The site on this target, a bacterial Na+-translocating membrane potential-generating system MpsC domain-containing protein, posed a mixed chemical problem. A helix carrying charged and nonpolar side chains lay beside a loop and a strand with exposed backbone, and a binder had to suit all three. The binder here was a 120-residue nanobody. All structures and binding effects were computed, not measured.

Target sequence: MMTKGQAEAKIGEIFVKYEKRDTGLGAAEVKAYFIKDAVYVRMKGVLTHQEKTLSETKDGRFEIKILRAKQLDISRGALVKEIEEALKAKVMSVHTDISGNTGDRVFVLVMDKIIDTGF

Starting nanobody: QVQLQESGGGSVQAGGSLRLSCVASGSLSSLLDVDWYRQAPGKQRELVAGINSFGGTTYGDFVKGRFTISRDNAKNTVYLQMDSLKPEDTAVYYCAAYKLSPSRTIKLYWGHGTQVTVSS

Here is the predicted structure of the unmutated complex.
Amino acid sequence: MMTKGQAEAKIGEIFVKYEKRDTGLGAAEVKAYFIKDAVYVRMKGVLTHQEKTLSETKDGRFEIKILRAKQLDISRGALVKEIEEALKAKVMSVHTDISGNTGDRVFVLVMDKIIDTGF
Amino acid sequence: QVQLQESGGGSVQAGGSLRLSCVASGSLSSLLDVDWYRQAPGKQRELVAGINSFGGTTYGDFVKGRFTISRDNAKNTVYLQMDSLKPEDTAVYYCAAYKLSPSRTIKLYWGHGTQVTVSS
Repeated sequence: MMTKGQAEAKIGEIFVKYEKRDTGLGAAEVKAYFIKDAVYVRMKGVLTHQEKTLSETKDGRFEIKILRAKQLDISRGALVKEIEEALKAKVMSVHTDISGNTGDRVFVLVMDKIIDTGF
Repeated sequence: QVQLQESGGGSVQAGGSLRLSCVASGSLSSLLDVDWYRQAPGKQRELVAGINSFGGTTYGDFVKGRFTISRDNAKNTVYLQMDSLKPEDTAVYYCAAYKLSPSRTIKLYWGHGTQVTVSS
């Protein structure tokens, strides 16, 4: 049986894995939080060099969001499966966004039950 | 807070081999993923290979089976065996490792880099 902190760290590791797979780079920082029925993941330092160049304009920042959405469509099933196996819970919805201005990416995964207790 | 020291770089002819080592301060078993990246002049840094705490490995597409990452927790060392080297592999190679901080943030730490030069 894992502690809450150990489970949160395991979720962070899963997101490190998928960020590296999607971009060929690792995020500089990742932290996961369990909040009732949700997983919140904050990722810092996620922009590739090409994305840093694109982020200089509003149109470029929009293109970054499109690219990351397409990458997630490819990896969503595997990412969700690993999260569900780690938490023994179902993912009901996935919400995510990336800031070209800051290089932050956030996820919120809504689960089918309360996950921040029972540890 | 984590110090990483690369070694094993140098000059080699095309087709040759090198083995890079990355030694971590403290226990390697306290680290999560350990990765090798490389950066050639004028290019962006790119993932070469990674190994997680369970021994799972990843490789950049350009590797095409030529490199092997491994981890020896008893020696506190992660290795990158590089075979069939090409001039295009010339770069500074960096070790990087993820560690869980006391605040439960997973942070990436970098070594100093070791030069690899492959002559045609």

Numbering is sequential along each chain, with no antibody scheme. In the starting model, the nanobody's CDR3 lay against the target's strand and helix, CDR1 met the helix, and framework residues touched the loop and target His49.

## Trial 1: D35Q

The nanobody's Asp35, in CDR1, formed a salt bridge with target Lys20. Under D35Q, predicted binding was worse. Glutamine only grazed the lysine, and framework Leu47 lost its backbone hydrogen bond to target Gly24. The negative charge probably mattered.

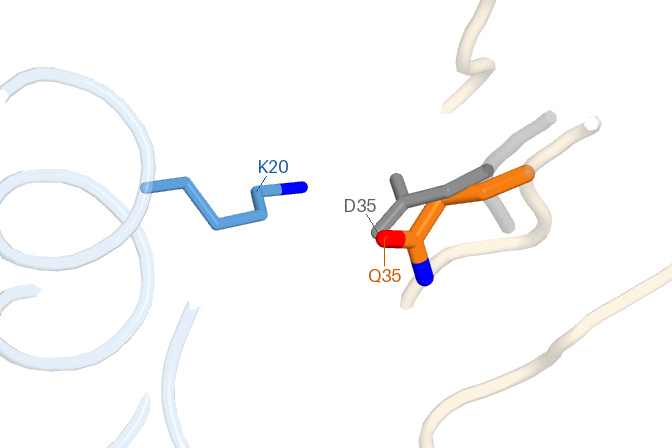
D35Q near target Lys20, with the old side chain gray, the new one orange and target residues blue. In every panel, a dashed line is a polar contact in that particular model; only those that persist from model to model count as bonds in the text.

## Trial 2: D33W+Y98Q

Asp33 also paired with target Lys20, while CDR3's Tyr98 rested on target Val16 and hydrogen-bonded to the Ala27 backbone. Modelled binding with D33W+Y98Q worsened. Tryptophan lay against target Lys17 and Lys20, and glutamine kept both of tyrosine's contacts while adding a hydrogen bond to Lys20. The lost salt bridge was a plausible cost, although neither substitution was isolated.

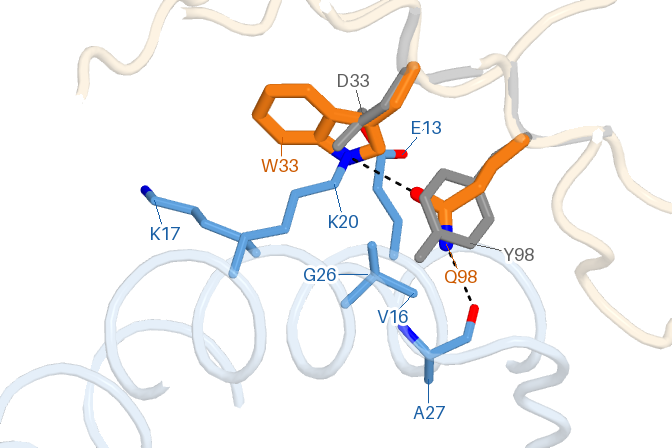
D33W+Y98Q with target Val16, Lys17, Lys20 and Ala27.

## Trial 3: T105G+K107R

Thr105 and Lys107 of CDR3 both leaned on target Glu29. In the presence of T105G+K107R, predicted binding appeared greatly diminished. No reliable complex emerged to explain why, though glycine may have loosened the segment running along the target strand.

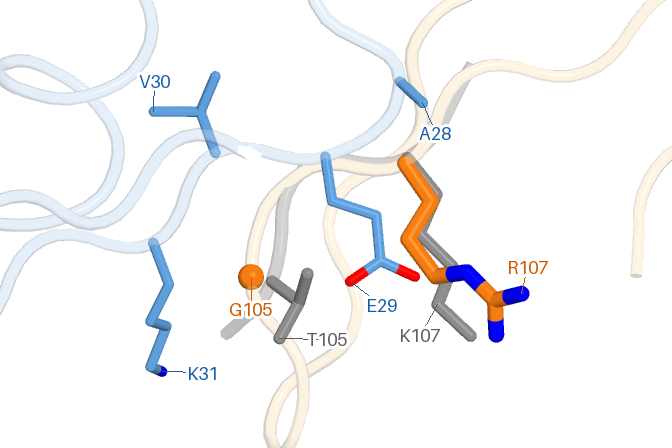
T105G+K107R beside target Ala28 through Lys31.

## Trial 4: Y98G

This substitution removed the side chain that reached target Val16 and Ala27. Under Y98G, computed binding was far worse. The nanobody could not be placed with confidence, suggesting that Tyr98 helped anchor it.

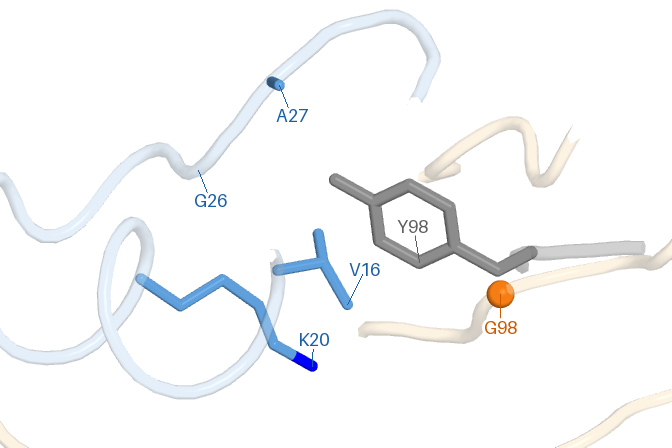
Y98G with target Val16, Lys20, Gly26 and Ala27.

## Trial 5: R104G

CDR3's Arg104 lay against target Gly5. Predicted binding with R104G improved, and this became the working design. Glycine only brushed target Val30 and Lys31, and nanobody Ile106 lost its packing against Val30, so the contacts did not explain the gain. Removing a positive charge near Lys31 may have helped.

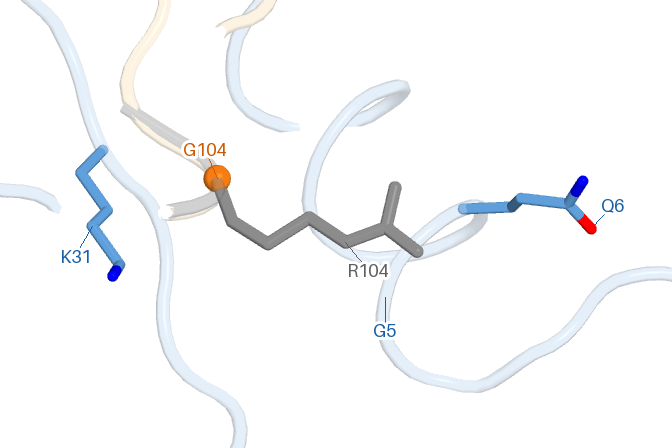
R104G with target Gly5, Gln6 and Lys31.

## Trial 6: K107R

Lys107, which touched target Glu29, was now changed alone. In the presence of K107R, modelled binding appeared essentially unaffected, and lysine stayed. Arginine added a salt bridge to Glu29, perhaps offset by the cost of stripping water from the charges. The result also cast suspicion on T105G in trial 3, although the background differed.

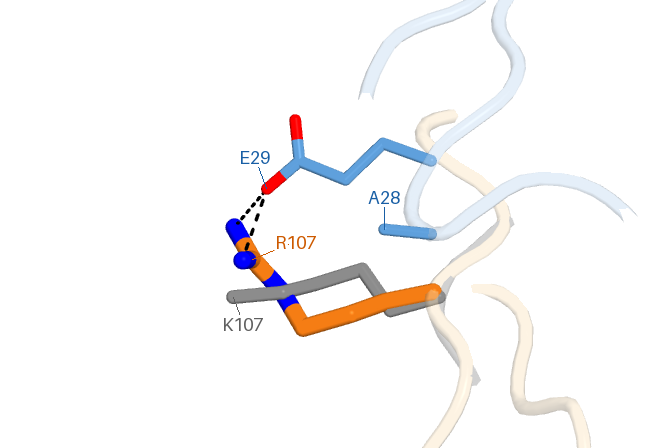
K107R beside target Ala28 and Glu29.

## Trial 7: Y98W+L108V

Tyr98 contacted target Val16 and Ala27, while Leu108 met target Ala28 through packing and a backbone hydrogen bond. Under Y98W+L108V, predicted binding was far worse. The model gave no dependable arrangement. Tryptophan may have been too bulky, but either substitution could have been responsible.

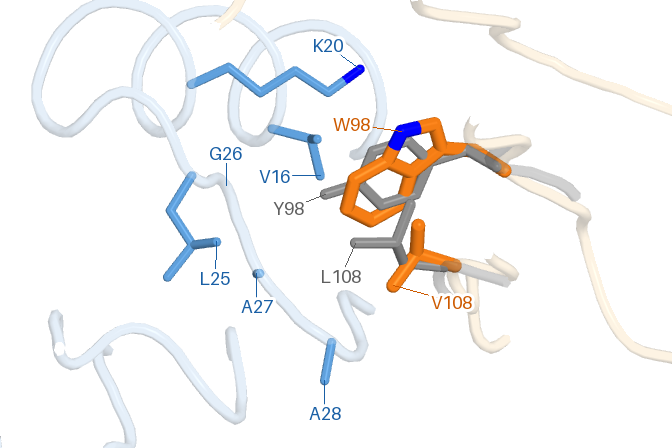
Y98W+L108V with target Val16, Lys20 and Leu25 through Ala28.

## Trial 8: D33L

Here Asp33, a salt-bridge partner of target Lys20, became a nonpolar residue of similar shape. Computed binding with D33L worsened sharply. Leucine still touched the lysine but could not pair with its charge, and a new hydrogen bond from nanobody Tyr98 to the target's Leu25 backbone did not compensate. Together with trials 1 and 2, this suggested that Lys20 favored having both carboxylates nearby.

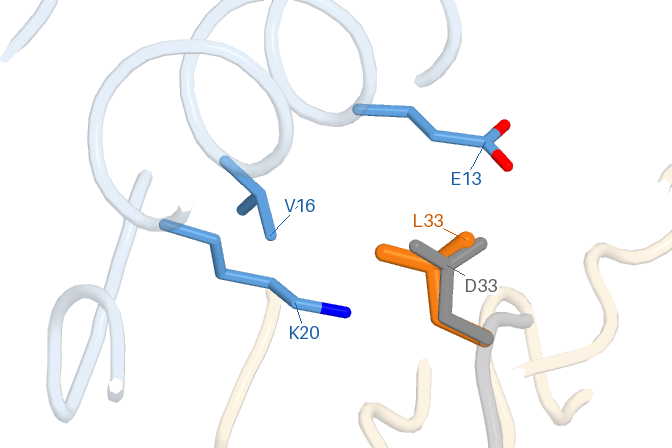
D33L with target Glu13, Val16 and Lys20.

## Trial 9: S103N+T105Y

The backbone of Ser103 hydrogen-bonded to target Lys31, and Thr105 sat against target Glu29. In the presence of S103N+T105Y, predicted binding appeared diminished. Asparagine kept the backbone bond, while tyrosine traded Glu29 for packing against Lys31 and a hydrogen bond to target Tyr33. That may have been a poor exchange, though asparagine's share was unknown.

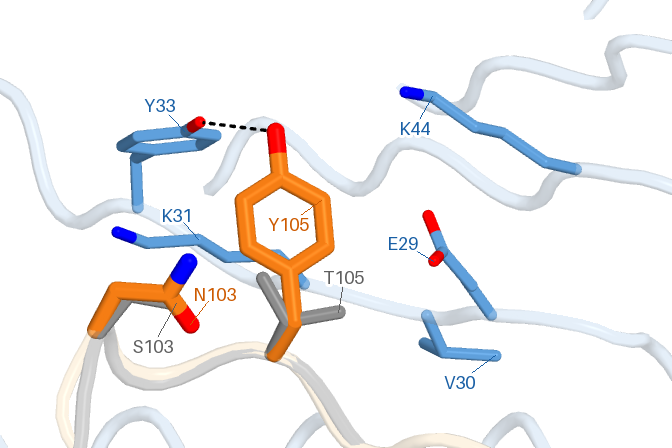
S103N+T105Y with target Glu29, Lys31 and Tyr33.

## Trial 10: I106T

Ile106 bridged the target's helix and strand, touching Gly12 and Glu13 while pairing its backbone with Val30. Under I106T, modelled binding was far worse. No trustworthy complex was found. Threonine kept the beta branch that suits strands, so the likelier problem was its smaller, more polar side chain.

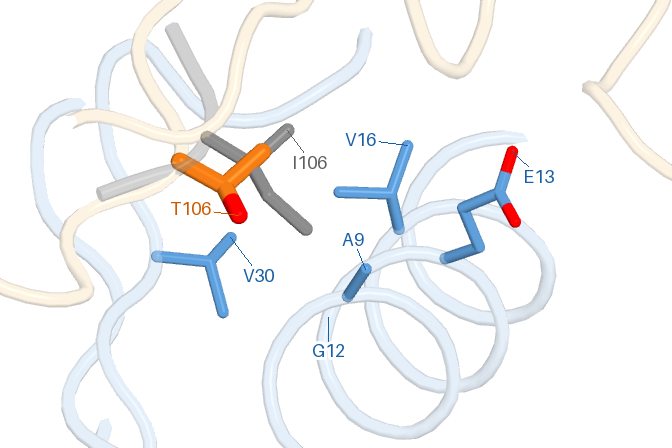
I106T with target Gly12, Glu13, Val16 and Val30.

## Trial 11: L108V

Leu108, the partner of target Ala28, was shortened on its own. Predicted binding with L108V worsened greatly. Valine retained the packing and the backbone bond, so the contacts offered no explanation. This substitution alone might have accounted for trial 7.

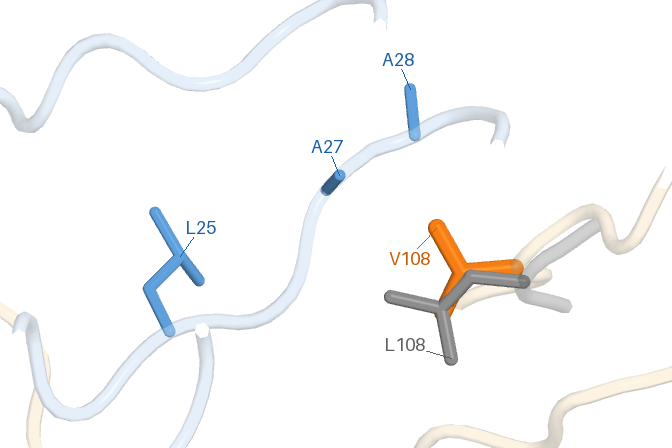
L108V with target Leu25, Ala27 and Ala28.

## Trial 12: G104Y+L108R

Gly104 scarcely reached target Val30 and Lys31, and Leu108 lay on target Ala28. In the presence of G104Y+L108R, computed binding appeared greatly enhanced, and both entered the working design.

Tyrosine settled against target Gly5 and Gln6. Arginine preserved the Ala28 contacts and added a hydrogen bond to the target's Leu25 backbone, while nanobody Ile106 gained contact with target Val16. A flat ring can cover the space a helical glycine leaves open, and arginine's long side chain can reach a loop carbonyl. Either or both may have supplied the gain.

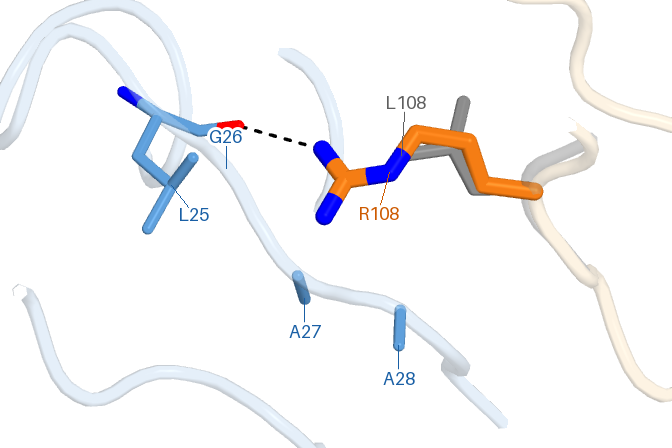
L108R beside target Leu25 through Ala28.

## Trial 13: L32F+Y98M

CDR1's Leu32 touched target Glu13, and Tyr98 still engaged target Val16 and Ala27. Under L32F+Y98M, predicted binding was far worse. Both replacements kept their packing, but the Ala27 hydrogen bond vanished and nanobody Ile106 lost Val16. The missing hydroxyl was a reasonable suspect, though phenylalanine could have contributed.

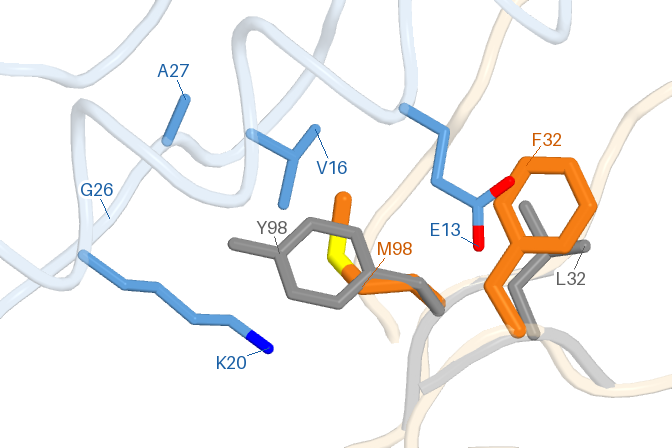
L32F+Y98M with target Glu13, Val16 and Ala27.

## Trial 14: R108Y

Arg108 hydrogen-bonded to the target backbone at Leu25 and Ala28. Modelled binding with R108Y worsened steeply. Tyrosine held only the Ala28 contacts, while framework Tyr37 lost its hydrogen bond to Leu25 and framework Leu47 parted from target Gly24. Arginine had probably helped seat that loop against the framework.

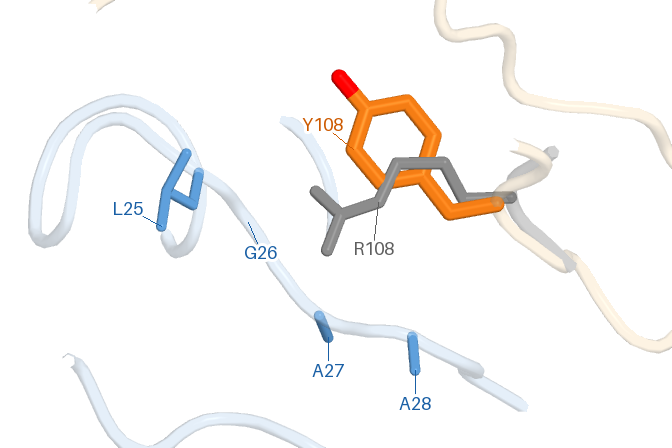
R108Y beside target Leu25 through Ala28.

## Trial 15: I106K

By now Ile106 fitted against target Gly12, Glu13 and Val16. In the presence of I106K, predicted binding appeared severely diminished. The nanobody's placement became uncertain. Despite the nearby glutamate, this position seemed to need nonpolar packing, as threonine had also suggested.

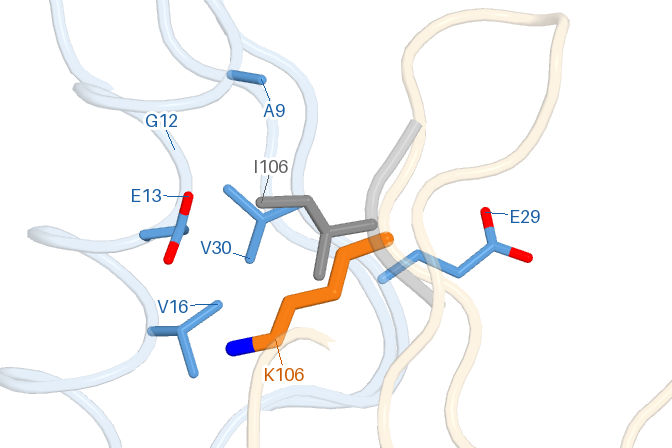
I106K laid onto the earlier design's pose, with target Gly12, Glu13, Val16 and Val30.

## Trial 16: I106V+R108N

Ile106 packed against the target helix, and Arg108 linked target Leu25 and Ala28. Under I106V+R108N, computed binding was far worse. Valine fell short of target Val16. Asparagine touched it instead and hydrogen-bonded to target Lys20, Leu25, Ala27 and Ala28, yet the framework contacts lost in trial 14 disappeared again. Those losses or the shorter valine may have outweighed the added hydrogen bonds.

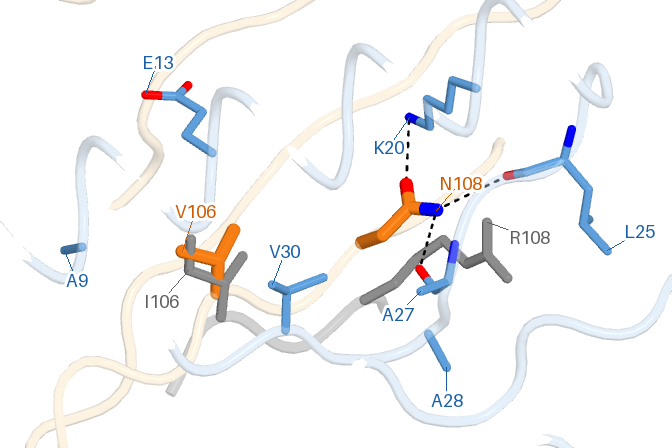
I106V+R108N with target Glu13, Lys20, Leu25, Ala27, Ala28 and Val30.

## Trial 17: Y104I+R108F

Tyr104 covered target Gly5 and Gln6, and Arg108 reached the target's Leu25 backbone. Predicted binding with Y104I+R108F worsened drastically. No credible complex remained to inspect. Phenylalanine could not supply arginine's side-chain hydrogen bond, a possible cause, but isoleucine's effect was not separated.

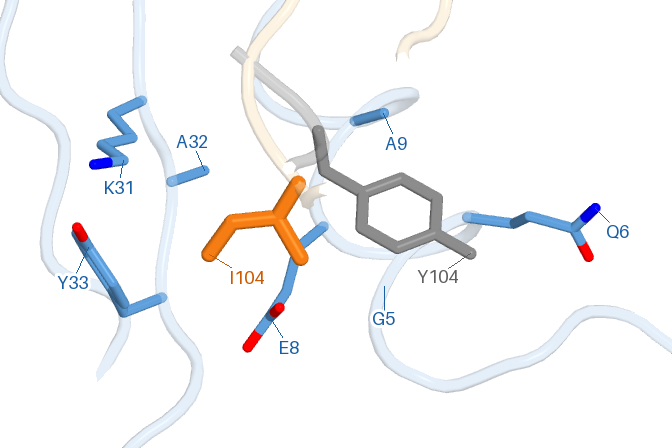
Y104I with target Gly5, Gln6, Ala9 and Lys31.

## The final design and what the predictions favored

The best design came from trial 12 and differed from the start by R104Y+L108R, with position 104 passing through glycine. Its complex was modelled confidently, and its predicted binding was far better than the starting nanobody's.

Final nanobody: QVQLQESGGGSVQAGGSLRLSCVASGSLSSLLDVDWYRQAPGKQRELVAGINSFGGTTYGDFVKGRFTISRDNAKNTVYLQMDSLKPEDTAVYYCAAYKLSPSYTIKRYWGHGTQVTVSS

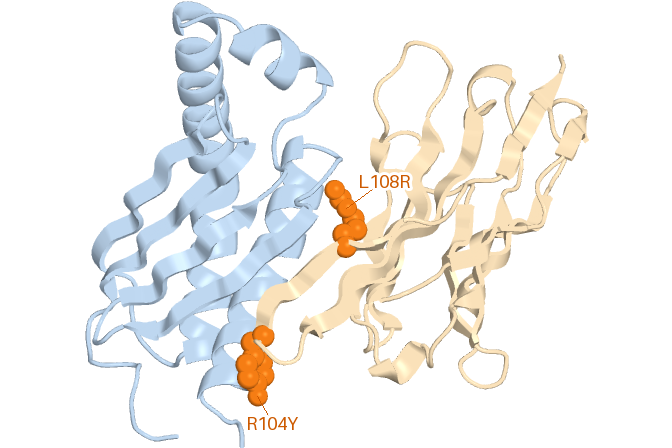
The final complex, with the target pale blue, the nanobody pale orange and the side chains of R104Y+L108R as orange spheres.

The predictions favored a CDR3 whose backbone paired with target Ala28 and Val30, with nonpolar Ile106 against the helix and Tyr98 combining packing with a hydrogen bond. Tyr104 and Arg108 were favored as a pair, providing a ring over target Gly5 and a long hydrogen-bond donor toward target Leu25. Acidic residues at nanobody positions 33 and 35 suited target Lys20, while framework Tyr37 and Leu47 held the adjoining loop. Position 107 accepted lysine or arginine.

The models argued against neutralizing either aspartate, removing the side chain at 98, making 106 polar, or placing valine or tyrosine at 108. Extra polar contacts alone did not ensure stronger predicted binding, so the changes to avoid included any that gained them at the expense of the Lys20 salt bridges or the framework's hold on the loop.